Engineer: The target is RecQ-mediated genome instability protein 2, from Euphyllophyta: MDYNLAALKLLSGQLKNARQSQSQDSSTPSALTLFGILFQRAWLQGILVSGSTEQGHFILDDGSGIIELSLSNEFRQRNWKLGMYVMVVGAYSLRSGEPPVIKVHKMVDLSPFPDREAMWHLEVIEAYKLFYDE

The starting minibinder is: MTEAEFVRTAARILRRLLRRLRRMPGMRETLDRLLFSARRLKELFADDPAAAAIFRDLEREVEAGIVEYDAEERRRGRN

Modelled complex:
């Protein structure tokens, strides 16, 4: 995993514009482009609306769309519940014939902090205008 | 998702959150930050009149929400 590429702050609906990179190095995870920027990881915040820890999958809804989360075993030792507001950083993966998925690298329960949801949307808009637009 | 769709969607979500936040105790600083950010976004999107108008409307809604919030806090403090 090459962590030199910063995670992009996004709403899930923006990920629909992501496109495959031409990179073909099989020892490196696939990279994508969005807004003309090369990226591998997305930074999202939203509500867990379906799925389970036992299945290792959840659907995250941030009001702009939904995205599937895939959890490795280390995250399955936590008690994740539907309705939690979470922060997620993970690798975005386009899949042939299936919906895209975020392979989770970091996940934090923000449910105790309802102000974080409002600030997130402002942060995403600001990041877009300052860094992703143009 | 186009830039116009993104701005409209984000503003819609923020308006919904504003309605919730203005009824919650302890959110005054958050409302101030929302107002500051709405003003900043209006300036950042000055080159796009449609987007700037959306953030101008958001600014007005946040200002009104703060007025209502402060009035509610005074009522709670009067016992």
């Amino acid at each position: 995993m090459d962590y030199n590429l910063a995670a992009l702050k996004l709403l899930s609906g923006q990920l629909k514009n992501a496109r495959q990179s031409q990179s073909q190095d099989s020892s490196t995870p696939s990279a994508l482009t969005l807004f003309g920027i090369l990226f591998q990881r997305a930074w999202l915040q939203g509500i867990l609306v379906s799925g389970s820890t036992e299945q290792g999958h959840f659907i995250l809804d941030d009001g702009s769309g939904i995205i599937e989360l895939s959890l490795s075993n280390e995250f399955r030792q936590r008690n994740w519940k539907l309705g939690m507001y979470v922060m997620v950083v993970g690798a975005y993966s386009l899949r042939s014939g299936e919906p895209p998925v975020i392979k989770v690298h970091k996940m934090v329960d923000l449910s105790p902090f309802p102000d974080r949801e409002a600030m997130w949307h402002l942060e995403v808009i600001e990041a877009y205008k300052l860094f992703y637009d143009e | 998702m186009t830039e116009a769709e993104f701005v409209r969607t984000a503003a819609r979500i923020l308006r919904r959150l504003l309605r919730r936040l203005r009824r919650m105790p302890g959110m005054r600083e958050t409302l101030d930050r929302l107002l500051f950010s709405a003003r900043r976004l209006k300036e950042l999107f000055a080159d796009d009149p449609a987007a700037a108008a959306i953030f101008r409307d958001l600014e007005r809604e946040v200002e009104a929400g703060i007025v209502e919030y402060d009035a509610e806090e005074r009522r709670r403090g009067r016992n």

Every effect on binding we discuss, like every structure, is computed rather than measured.

The first candidate carries R20A and L44V. Binder R20 forms a salt bridge with target E117, and binder L44 rests on target L130. If these were the only changes, would binding remain the same?

Analyst: No, it is predicted to fall sharply. No reliable bound arrangement emerges, so there are no new contacts to read. Losing the salt bridge and shortening a nonpolar side chain could both contribute. The starting design remains the parent sequence.

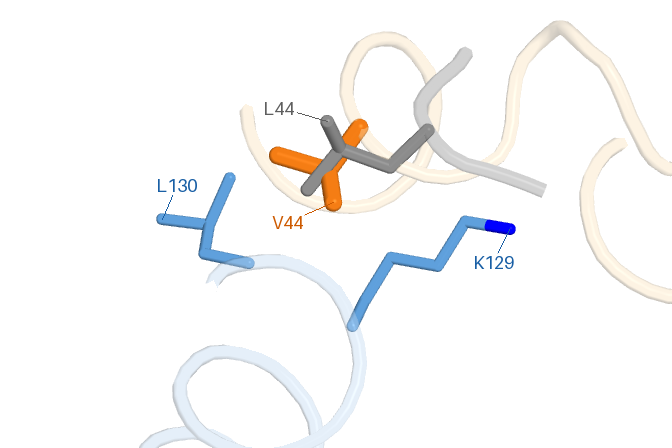
L44V, with the old side chain in gray, the new one in orange and target K129 and L130 in blue. In every panel, a dashed line is a polar contact in that particular model; a bond that most other predictions lack is treated as absent in the text.

Engineer: Binder E3 hydrogen-bonds to target Y128 but lies near the like-charged target D133. Can I order E3L with L44I without worrying about losing binding?

Analyst: No, predicted binding drops. L3 touches target Y128 without the hydrogen bond, and I44 shifts from target L130 to K129. Binder M1 also loses its backbone hydrogen bond to target N17. A looser N-terminus may outweigh any relief from charge repulsion.

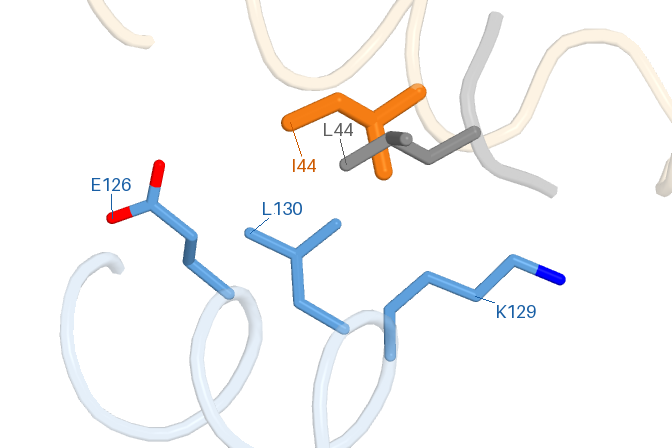
L44I beside target E126, K129 and L130.

Engineer: Binder I13, in helix 1, lies against target G63 and H121, and binder R33, in helix 2, against target M119. Imagine a version differing only by I13N and R33E. How would its affinity compare?

Analyst: Its predicted affinity is much higher, and it becomes the parent sequence. N13 keeps both contacts and adds a hydrogen bond to target H121, while E33 stays on target M119. An amide may suit that polar pocket better than a hydrocarbon, though neither mutation is tested alone.

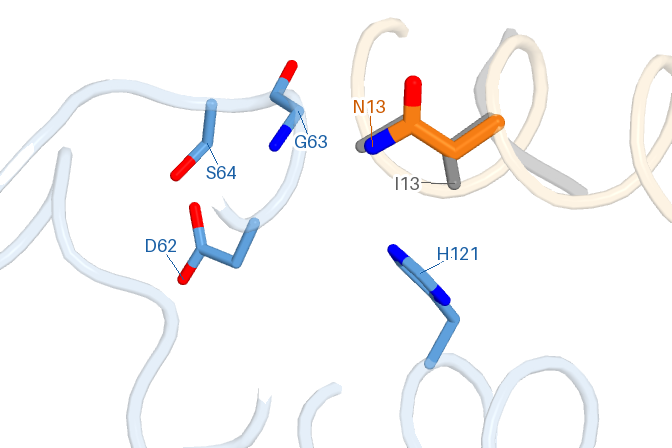
I13N with target D62, G63, S64 and H121.

Engineer: Binder F6 nestles among target L11, Q14, V124, I125 and Y128, and binder F45 meets target I125 and K129. Can a candidate with F6L and F45Y out-bind the parent sequence?

Analyst: Yes, it is predicted to, and both mutations carry forward. L6 keeps every partner except target V124, and Y45 keeps both of its own. Binder M27 gains contact with target P114, but binder E3 and N13 lose hydrogen bonds. The contacts do not readily explain the gain.

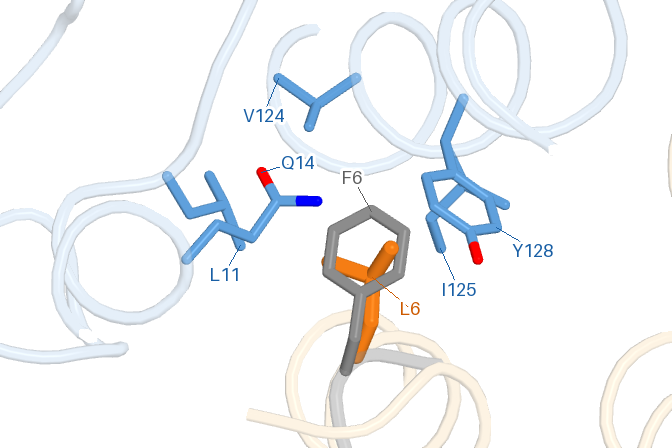
F6L among target L11, Q14, V124, I125 and Y128.

Engineer: Binder E3 leans on target Y128, and binder R40 forms a salt bridge with target E126. If E3D and R40P were the only differences, would binding remain the same?

Analyst: No, computed binding decreases greatly. D3 hydrogen-bonds to target Y128, but P40 makes no lasting contact. Proline is the likelier cause, since it removes the salt bridge and lacks the backbone NH that helps hold helix 2 together.

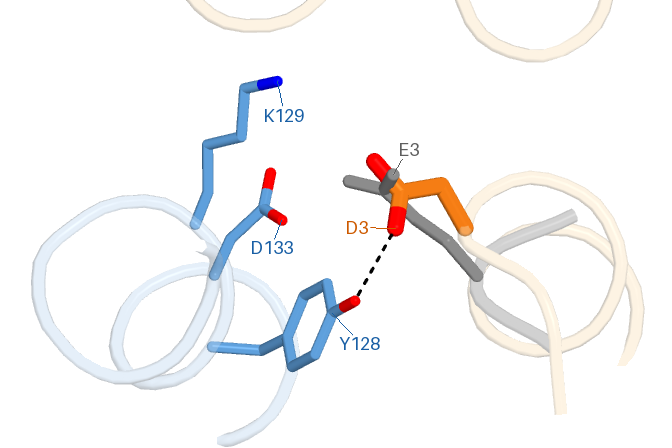
E3D near target Y128, K129 and D133.

Engineer: Binder E33 touches only target M119. Can I order E33I without risking binding?

Analyst: Yes, binding is expected to improve, and this becomes the parent sequence. I33 spreads across target D115, A118 and M119. Elsewhere, binder E3 gains a salt bridge to target K129, and binder N13 a hydrogen bond to the backbone of target D62. This mutation stands alone, so it earns the credit. Isoleucine probably covers the nonpolar patch better while removing a negative charge near target D115.

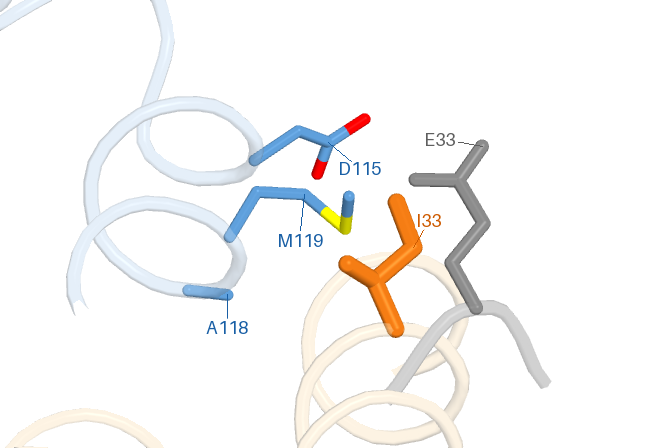
E33I against target D115, A118 and M119.

Engineer: Binder F36, in helix 2, lies on target M119 and L122. Imagine changing only that residue, as F36Y. How would affinity compare?

Analyst: Predicted affinity is roughly unchanged, so the parent sequence stays. Y36 meets the same residues, suggesting that the ring does the work and the hydroxyl adds little.

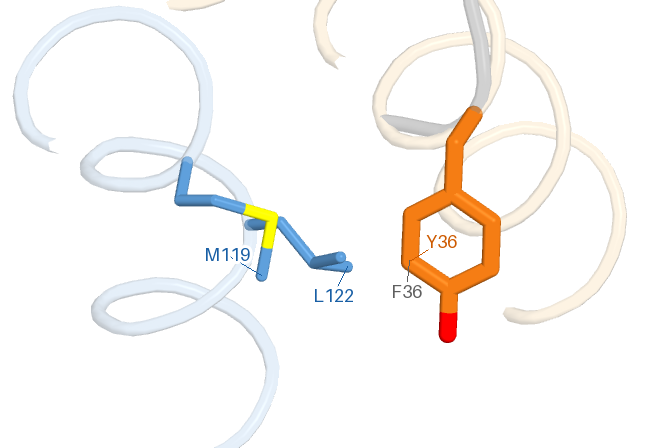
F36Y beside target M119 and L122.

Engineer: Binder N13 hydrogen-bonds to target H121 and the target's D62 backbone, while binder R20 pairs with target E117. Can N13Y with R20H out-bind the parent sequence?

Analyst: No, the prediction is a tie. Y13 lies against target D62, G63, E117 and H121 and hydrogen-bonds to that glutamate, while H20 has no stable partner. The tyrosine's new contacts may offset the lost salt bridge.

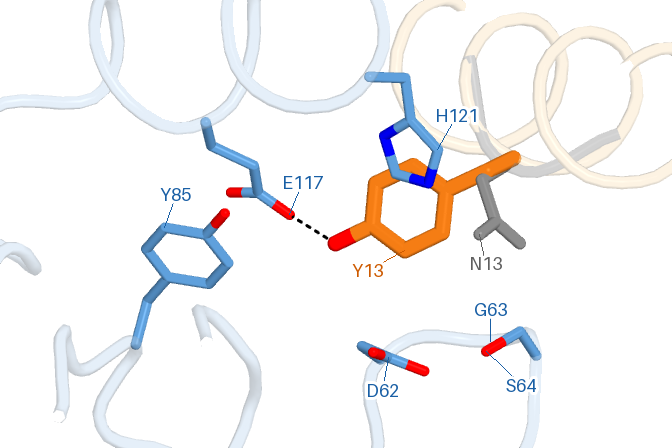
N13Y with target D62, G63, S64, Y85, E117 and H121.

Engineer: Binder L6 touches target L11, Q14, I125 and Y128, and binder N13 has those same hydrogen bonds. If L6F and N13I, both reversions, were the only differences, would binding stay the same?

Analyst: No, it is predicted to decrease steeply. F6 regains target V124. I13 still meets target G63 and H121, but its side chain cannot hydrogen-bond. That loss is the more plausible cause, although this pair cannot separate the two mutations.

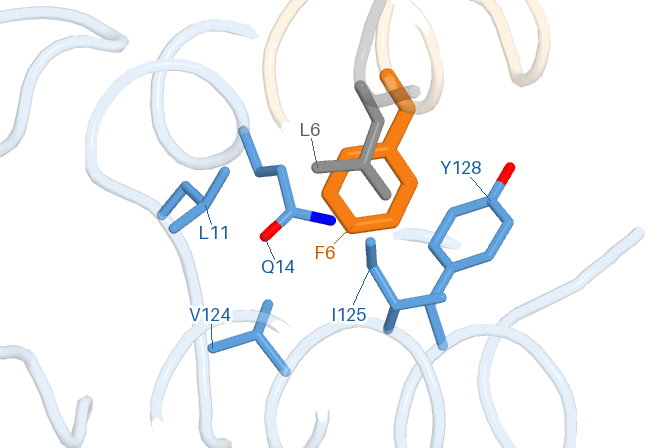
L6F among target L11, Q14, V124, I125 and Y128.

Engineer: In helix 2, binder E29 grazes target D115, and binder Y45 rests on target I125 and K129. Can I order E29D with Y45D without losing binding?

Analyst: Yes, modelled binding holds steady, though the parent sequence is kept. D29 makes no persistent contact, and D45 trades ring packing for a salt bridge with target K129. That lysine seems to accept either a ring along its hydrocarbon stem or an acid at its tip.

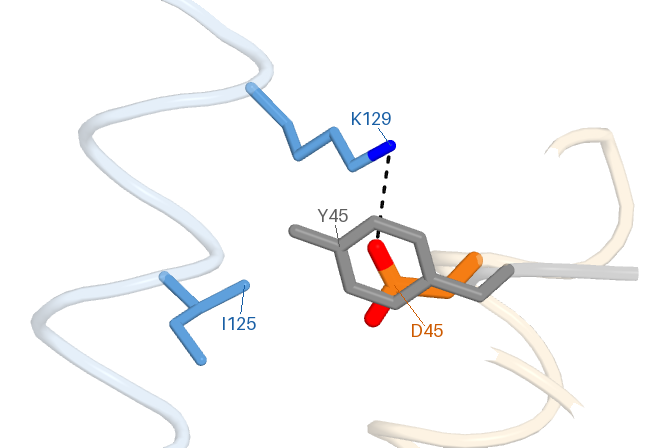
Y45D beside target I125 and K129.

Engineer: Binder A10, in helix 1, touches target H121, and binder M27, in a loop, touches target P114. Picture a candidate with just A10V and M27L. How would its affinity compare?

Analyst: It is computed to be comparable, so neither mutation is retained. V10 adds contact with target I125, while L27 only brushes target P114. A small gain and a small loss may cancel, or neither may matter much.

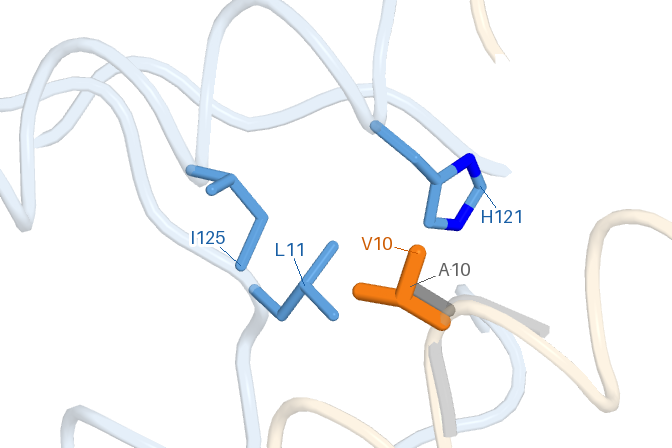
A10V near target L11, H121 and I125.

Engineer: Binder E3 contacts target Y128 and pairs with target K129, and binder L14 sits against target H121. Can E3I with L14E out-bind the parent sequence?

Analyst: No, it is predicted to fall short. I3 keeps target Y128 but loses the salt bridge, and E14 moves onto target L122. Binder R12 and N13 also lose their hydrogen bonds to the target's backbone. Placing a charge against leucine is probably costly, and the missing polar contacts may add to that.

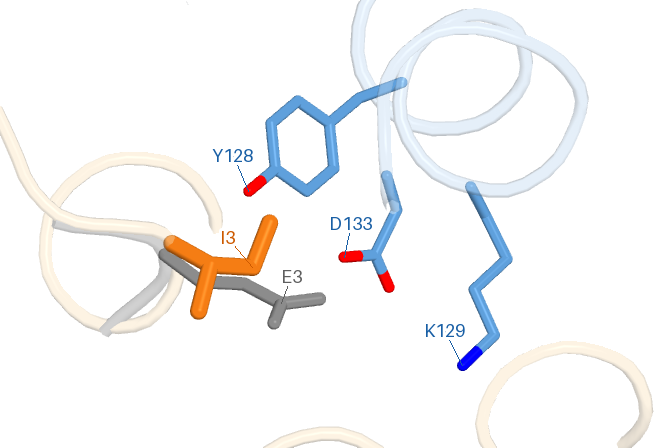
E3I near target Y128, K129 and D133.

Engineer: Binder R12 hydrogen-bonds to the backbone of target G63, and binder L6 occupies the patch around target L11 and I125. If L6F and R12A were the only differences, would binding remain the same?

Analyst: Yes, predicted binding is about the same, and the parent sequence stands. F6 again reaches target V124, while A12 loses hold of the target. Barring compensation, the arginine's bond looks dispensable and phenylalanine tolerated. That points to N13I as the main cause of the steep drop when it accompanies L6F.

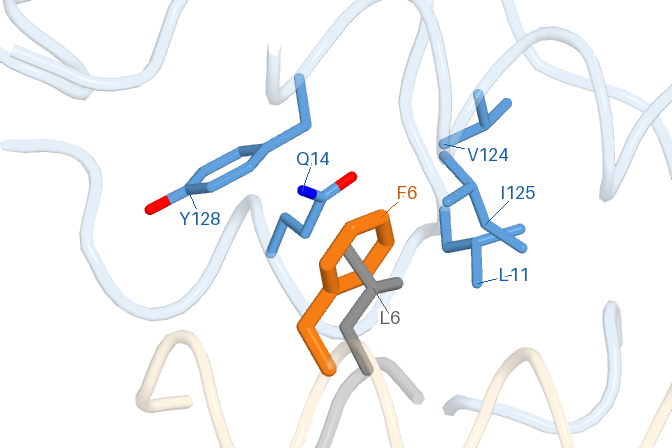
L6F with target L11, Q14, V124, I125 and Y128.

Engineer: Binder L14 meets target H121, and binder F36 covers target M119 and L122. Can I order L14V with F36W and count on keeping binding?

Analyst: No, binding is expected to drop. V14 shifts to target L122, and W36 finds no steady contact. Binder N13 exchanges its usual hydrogen bonds for one to the backbone of target G63. Valine may seat helix 1 differently, and tryptophan may be too bulky for its site; either could be responsible.

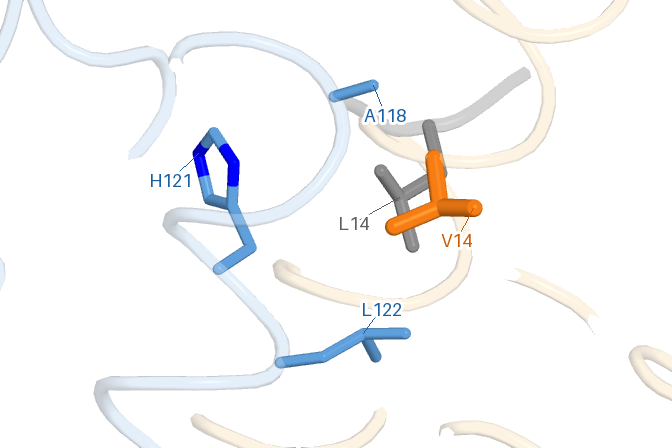
L14V beside target A118, H121 and L122.

Engineer: Binder L31 has no lasting target contact, and binder F55, in helix 3, just skims target I125. Imagine a version differing only by L31V and F55Y. How would affinity compare?

Analyst: Predicted affinity is similar, so neither carries forward. V31 stays off the target and Y55 remains at the fringe of target I125. Both positions are probably too peripheral for these modest changes to matter.

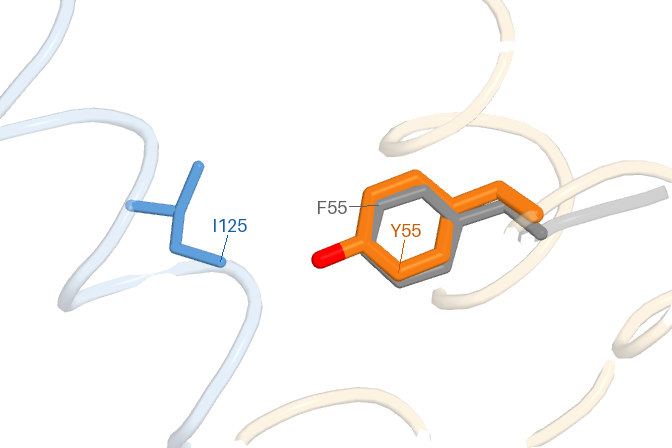
F55Y near target I125.

Engineer: Binder I33 covers target D115, A118 and M119, while binder R56, in helix 3, has no regular target partner. Can I33V with R56G out-bind the parent sequence?

Analyst: No, they tie in the prediction. V33 keeps the same partners and G56 gains none. A smaller branched, nonpolar side chain appears sufficient at binder position 33.

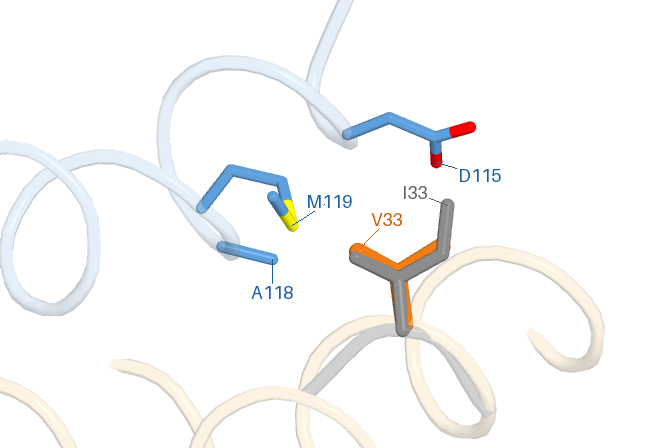
I33V against target D115, A118 and M119.

Engineer: Binder L6 lies on target L11, Q14, I125 and Y128, and binder N13 bonds to target D62 and H121. Can I order L6M with N13W without sacrificing binding?

Analyst: Yes, binding is predicted to hold steady, leaving the parent sequence in place. M6 loses target L11. W13 spreads over target I47, D62, G63, Y85, E117 and H121, hydrogen-bonding to the glutamate. Like tyrosine, it may replace asparagine's bonds with broader packing and a different polar partner.

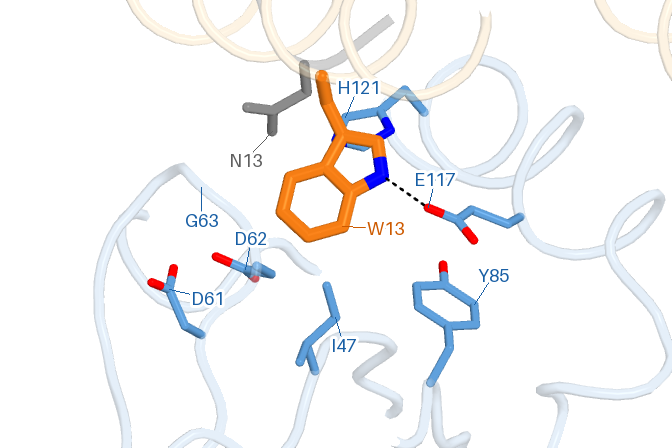
N13W with target I47, D61, D62, G63, Y85, E117 and H121.

Engineer: Which design is best overall?

Analyst: The one carrying F6L, I13N, R33I and F45Y relative to the start. It is predicted to bind far better than the starting design, with a confidently modelled interface. Its sequence is: MTEAELVRTAARNLRRLLRRLRRMPGMRETLDILLFSARRLKELYADDPAAAAIFRDLEREVEAGIVEYDAEERRRGRN

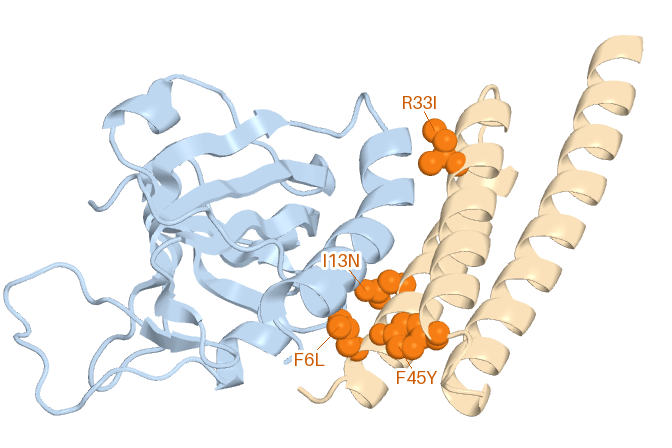
The whole final complex, with the target in pale blue, the binder in pale orange and side chains that differ from the start as orange spheres.

Engineer: What does this target want from a binder?

Analyst: The predictions favor two helices laying nonpolar side chains along target A118, M119, L122 and I125. The clearest evidence is at binder position 33, where isoleucine beats glutamate, and valine also seems adequate. Binder position 36 takes phenylalanine or tyrosine, position 14 looks best left as leucine, and position 6 tolerates leucine, phenylalanine or methionine.

At binder position 13, they favor a hydrogen-bond donor, whether asparagine, tyrosine or tryptophan, facing target D62, G63 and H121. Around the core they favor complementary charges: binder R20 with target E117, binder R40 with target E126, and binder E3 with target K129.

They argue against proline within helix 2, isoleucine at binder position 13, and glutamate or valine at 14, and suggest caution with tryptophan at 36 or replacing binder L44. These warnings come from paired mutations, so each remains an inference.